# A nanobody against an Hpt domain-containing protein

Our starting design is a nanobody modelled against an Hpt domain-containing protein from Mariprofundus sp. NF. Its CDR2 and CDR3 loops lie on the target's helices, while CDR2 and the framework also meet the target's N-terminal stretch. Every structure and effect on binding here is a model's prediction, presumably a reasonable guess, and none has been measured.

Target: MREGVVAGMDSGLTTSALLDDEKLASLFTMIRAPGKREQLICAFESSGSEHVEKLKLAVAQNDREAFFKRLHSLKGSAGTMALCGLVAICSLREDDEHPLTVSQMSTCAKVVEEVYQHSCSLLRDYQKSSVL

Starting nanobody: QVQLQESGGGLVQAGGSLRLSCATSTHIFSKYNMAWFRQAPGKEREFVAVLNWLGYSTDYANSVKNRFTISRDNAKNTVYLQMNSLKPEDTAVYYCAALDVLDAGYTDLSLYNWGQGTQVTVSS

This is the structural model for those sequences.
Amino acid sequence: MREGVVAGMDSGLTTSALLDDEKLASLFTMIRAPGKREQLICAFESSGSEHVEKLKLAVAQNDREAFFKRLHSLKGSAGTMALCGLVAICSLREDDEHPLTVSQMSTCAKVVEEVYQHSCSLLRDYQKSSVL
Amino acid sequence: QVQLQESGGGLVQAGGSLRLSCATSTHIFSKYNMAWFRQAPGKEREFVAVLNWLGYSTDYANSVKNRFTISRDNAKNTVYLQMNSLKPEDTAVYYCAALDVLDAGYTDLSLYNWGQGTQVTVSS
């Protein structure tokens, strides 16, 4: 069993697990300004990359407050872009009575990074398909 | 609490097909990676297939790759193992298993939640 399967990469065919196509289509239908779709994707990639780096830093520093703050921020950005898979992982233990262990925080950050990277690829694939 | 119940095992001729089902507790797919393992008499329990918690990534043991397919039906809370081109070497008890997505020890079988198993026997 490969470690990458926990975060998921090799089958790549299941867009609906990570991206709500209907919601994204609605968002892009409302956008009329030239280049605005590209600007939204770029903004998400830029801010999301920073959140992932800060999340990893919070794990390294055992900073639980910063860790959950970054998950919350990334959840909001992902939700705006219809990235339901990224929303799901960012919300996984949001309401749990028992705090995550340090090991679980580390694993969560790894899963978040993998899902974030795949989500960015799906946004770019969607953009290419809609232009054509 | 995670509850797993396998069904669909039986006797089948070599070259045949069989589909195993694993009925699961409600709401576990969003929190667990789902897997199939098998154990032949006198052997250790071995990995067969895994489907990640988001339902889009899979992996297979080399001995079953391209013959077996793991899948799930979220509405029915059921995981499947479609087994094609069966060989006598596939004879084993097949177990459904669930691993918390946040547990890094995927090689530690004590971290898995296990079903009771279903027997598959492939005759020559």

Numbering runs sequentially along each chain, with no antibody scheme, and residues belong to the binder unless assigned to the target. W53 rests on target A88 and I89, and L102 nestles among target L92, R93, L100, Q104 and C108. D59 forms a salt bridge with target R2, and D100 with target R93. We compare each mutant with the parent, the best design so far.

## The edges of CDR1 and CDR2

We begin with K31I in CDR1, which ranks worse. The lysine only brushes target L92. Isoleucine might seem a natural partner for a leucine, but the mutant cannot be placed reliably, so contacts offer no explanation.

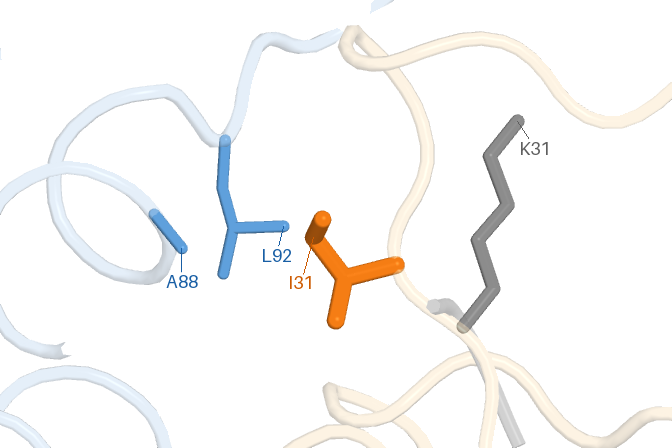
K31I near target A88 and L92, with the old side chain gray, the new one orange and target residues blue. Here and below, any dashes link polar atoms that lie close in one sampled model; only those that persist from model to model count as bonds in the text.

With S57W in CDR2, computed binding goes down. The small serine lies lightly against target V5, M9 and D10. Tryptophan may be too bulky here, though the mutant's position is too uncertain to tell.

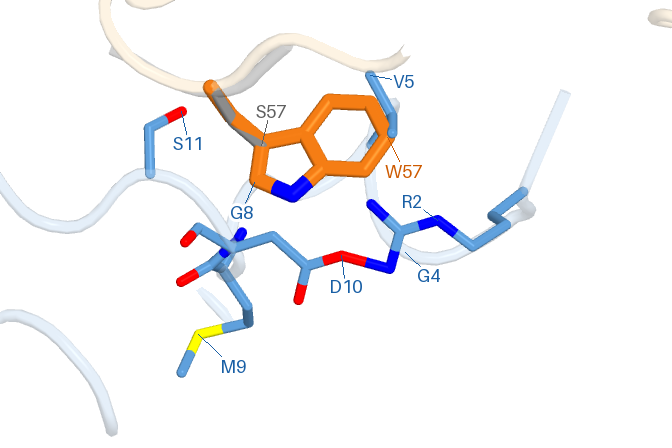
S57W laid onto the parent's pose, near target V5, M9 and D10.

N33Y, V50G, L54G and G55E together rank worse. In the parent, N33 contacts target V6, V50 meets target M1 and V5, and L54 skims the helices, while G55 has no steady partner. The glycines remove hydrophobic surface, a possible cost, but no dependable pose emerges to test that idea.

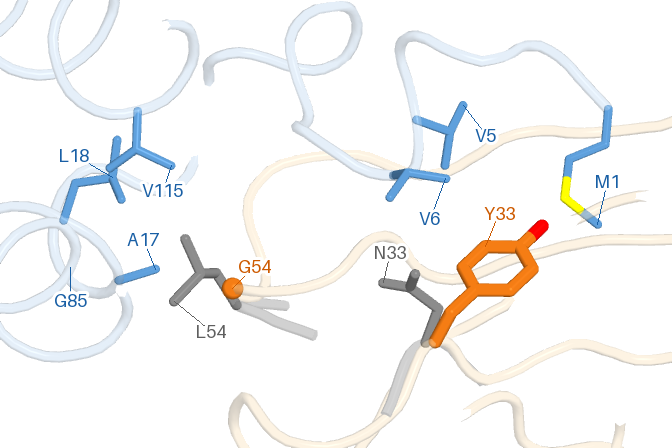
N33Y and L54G laid onto the parent's pose, with target V6, A17, L18 and G85.

## CDR2 and its neighbouring loops

Next come W53F and S57K, and the mutant ranks better. The smaller ring keeps target I89 and trades target A88 for V111, while K57 forms a salt bridge with target E114. As the pose shifts, L54 settles against target G85, Y56 leaves target A17, and K65 approaches the like-charged target R2. The new charge pair plausibly helps, though we cannot separate the mutations. Both enter the parent.

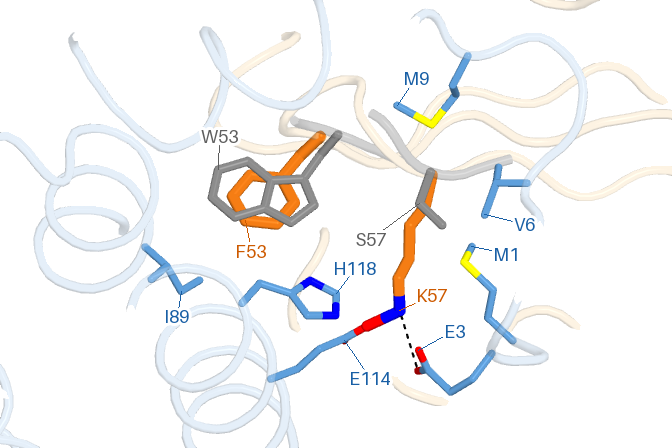
S57K and W53F, with target residues including I89 and E114.

Combining F53L, K57L, T58V and L102W sends computed binding sharply down. Leucine cannot keep the salt bridge at 57, and tryptophan may crowd the niche that L102 fills. The parent's F53 contacts and T58's hydrogen bond to the backbone of target A7 are also at stake. With no trustworthy pose, the cause stays open.

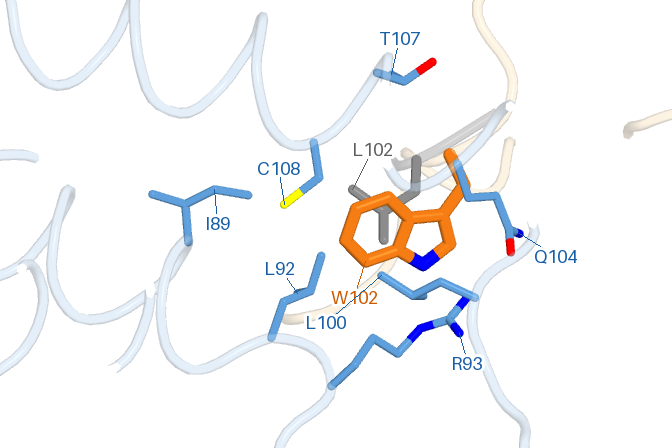
L102W laid onto the parent's pose, among target L92, R93, L100, Q104 and C108.

K31R alone ranks far worse. In this parent, K31 leans on target L92. Arginine keeps the charge, yet the mutant finds no well-defined placement, and the contacts do not tell us why.

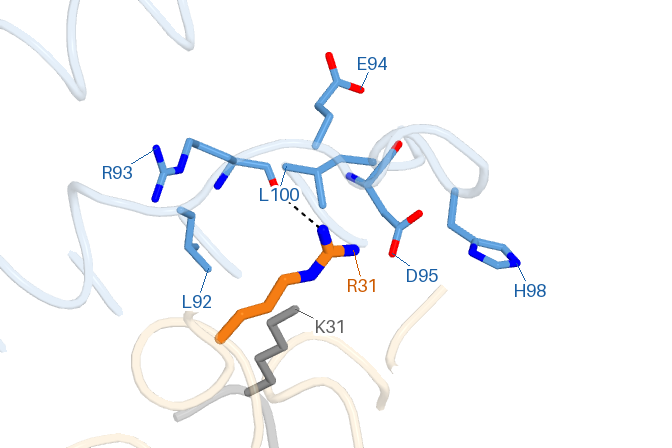
K31R near target L92, R93, E94 and D95.

For S30N, G55K, D100N and D103E, computed binding falls steeply. Before mutation, S30, G55 and D100 only graze target L92, L13 and R93, respectively, and D103 hydrogen-bonds to target Q104. Removing one acid and lengthening the other could upset CDR3's polar contacts, but the new arrangement is unresolved.

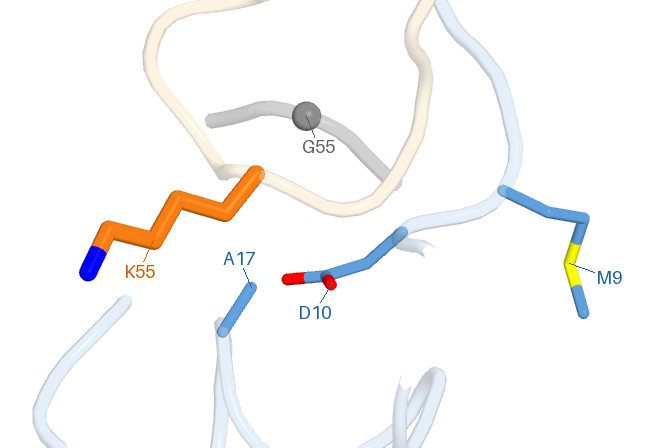
G55K near target M9, D10 and A17.

## Around target L92

V101P in CDR3 ranks better. Valine sits against target L92, whereas proline makes only glancing contact with target L92 and T107. The pose shifts, F53 moves from target V111 to L92, and Y56 loses target T14. Since proline itself touches so little, its restricted backbone may help by shaping the loop. We carry it forward.

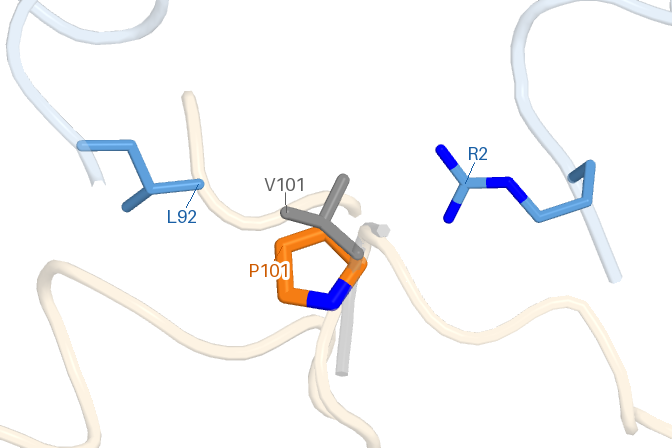
V101P, shown with target R2 and L92.

F53M brings computed binding down. Methionine reaches the same target I89 and L92, but in the shifted pose K57 gains contact with target V6, including a backbone hydrogen bond, and Y56 loses target H118. A rigid ring may suit this hydrophobic patch better than a flexible chain.

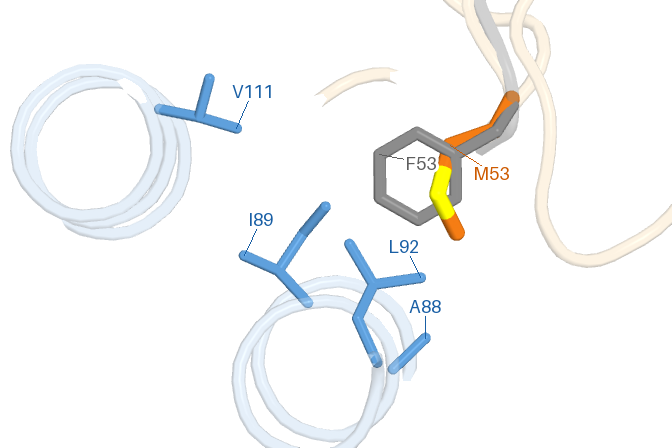
F53M beside target A88, I89, L92 and V111.

The mutant with K31R, F53W, K57S and P101V ranks far worse. This is the starting sequence with arginine at 31. R31 keeps the contact with target L92 and pairs with target D96, though it lies near the positive target R93. W53 trades target L92 for A88, V101 returns to target L92, and Y56 leaves target L18 and H118. S57 cannot keep the bridge to target E114. Undoing the earlier gains probably outweighs the new charge pair.

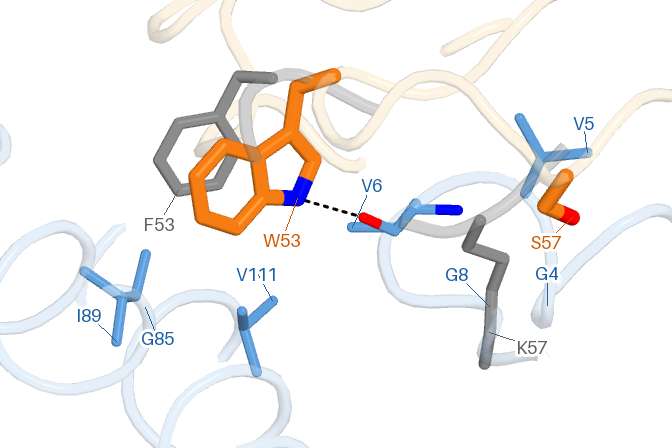
F53W and K57S, with target V5, V6, I89 and V111.

With F29L, K31R, T58A and L99K, computed binding goes up. R31 still lies against target L92 and now hydrogen-bonds to its backbone, despite the nearby target R93. Position 58 goes from no steady contact to lightly touching target A7, positions 29 and 99 stay unengaged, and Y56 loses target H118 as the pose shifts. Given its earlier results, arginine's effect seems to depend on its surroundings, and we cannot credit it alone. All four mutations join the parent.

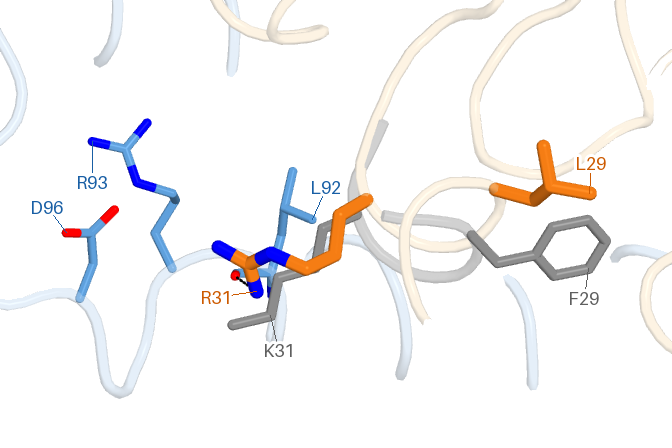
K31R and F29L, with target L92, R93 and D96.

## CDR2 and the aspartates of CDR3

L54Q with D103L ranks much worse. The parent's L54 covers target G85, and D103 hydrogen-bonds to target Q104. The mutations put a polar group at a nonpolar contact and remove a hydrogen-bonding side chain. Either could hurt, but the mutant has no reliable pose to inspect.

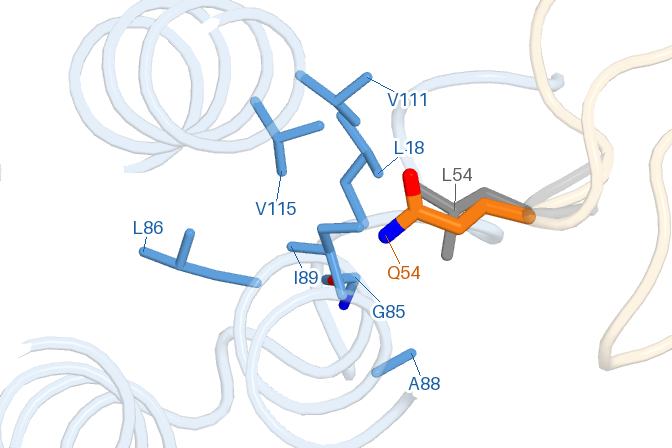
L54Q laid onto the parent's pose, near target L18, G85 and I89.

A large drop in computed binding follows F53Y, L54I, A58P and D100E. These add a hydroxyl by target I89 and L92, move a branch by target G85, constrain the backbone near target A7, and lengthen the acid paired with target R93. Even similar side chains may fit poorly, although the uncertain placement singles out none.

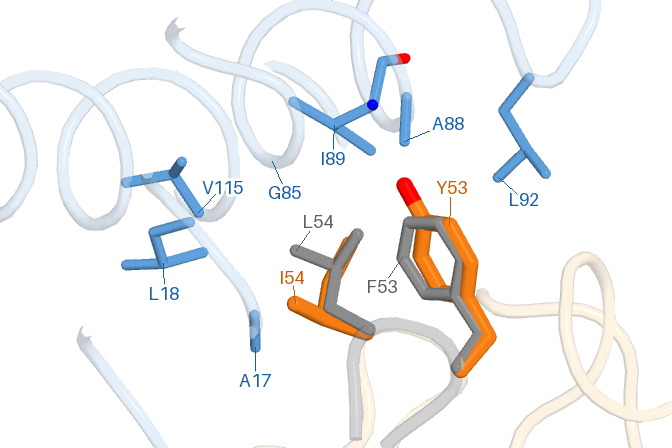
F53Y and L54I laid onto the parent's pose, near target G85, I89 and L92.

L29S, F53W, Y56F and P101A rank far worse as a group, and the nanobody adopts a different pose. W53 keeps target I89 but loses L92. Position 56 leaves target L18 and V115 for G12, A17 and G85. A101 loses proline's light contacts, and position 29 still has none. The parent's fit may rely on its particular rings and loop shape.

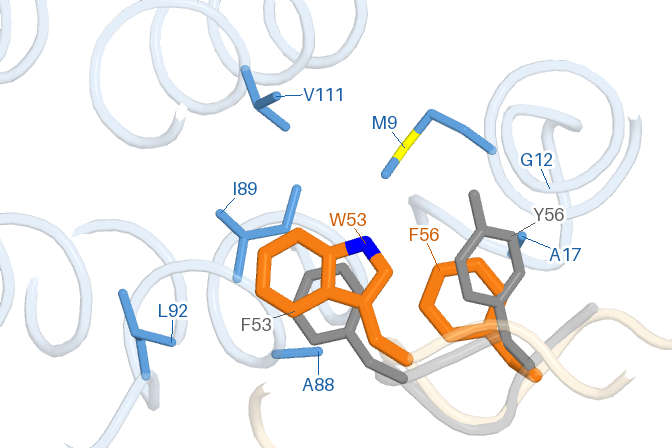
Y56F and F53W with the old binder laid onto the new pose, near target G12, A17 and I89.

Under D100T and T107S, computed binding goes down substantially. Threonine gives up the salt bridge to target R93, and L102 slips off target L100. The binder's position 107 has no steady contact before or after, so the lost bridge is the likelier cause, though it is not isolated.

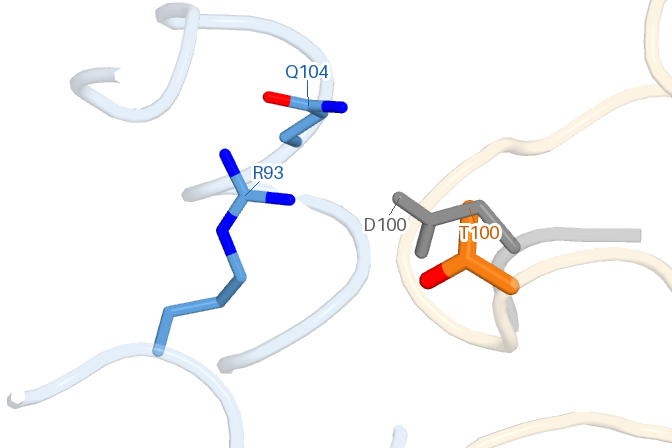
D100T near target R93 and Q104.

L54I paired with Y56L ranks far worse. Position 54 moves from target G85 to M9, and L56 only grazes target A17, where tyrosine met target L18 and V115. The shift also costs R31's backbone hydrogen bond, K57's salt bridge and L102's contact with target R93. This suggests that the two CDR2 residues help seat the whole interface.

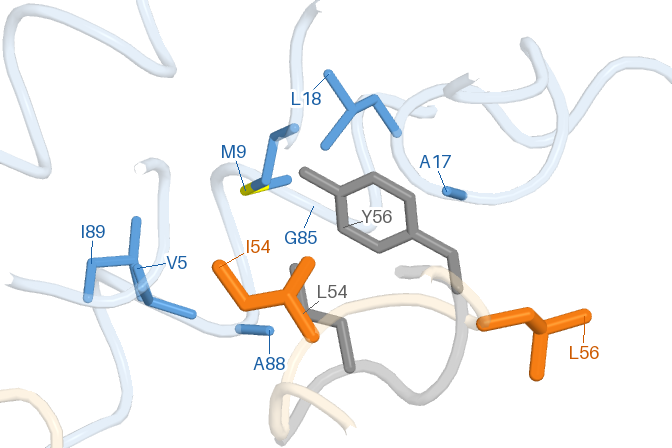
Y56L and L54I with the old binder laid onto the new pose, near target M9, A17, L18 and G85.

## The whole interface

The best design carries F29L, K31R, W53F, S57K, T58A, L99K and V101P. It ranks far better than the start, and its predicted interface is moderately confident.

Final nanobody: QVQLQESGGGLVQAGGSLRLSCATSTHILSRYNMAWFRQAPGKEREFVAVLNFLGYKADYANSVKNRFTISRDNAKNTVYLQMNSLKPEDTAVYYCAAKDPLDAGYTDLSLYNWGQGTQVTVSS

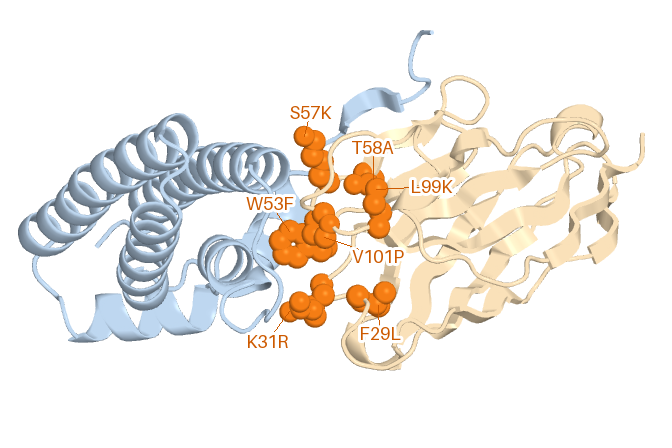
The final complex, with the target pale blue, the binder pale orange and side chains that differ from the start as orange spheres.

What does this target want? The predictions favor hydrophobic cover for its helical face: phenylalanine at 53 on target I89 and L92, leucine at 54 on target G85, tyrosine at 56 on target L18 and V115, and leucine at 102 between target L92 and C108. Proline is favored over valine at 101.

Around that core, they favor a positive side chain at 57 for target E114, and aspartates at 100 and 103 for target R93 and Q104. D59 and Y106 meet target V6 and V5, respectively. Arginine at 31 can bond to the backbone of target L92, but is favored only alongside its accompanying mutations.

The predictions argue against methionine at 53, tryptophan at 57 and isoleucine at 31. More tentatively, because these mutations come in groups, they discourage replacing L54, Y56 or L102, or giving up the salt bridges to target E114 and R93.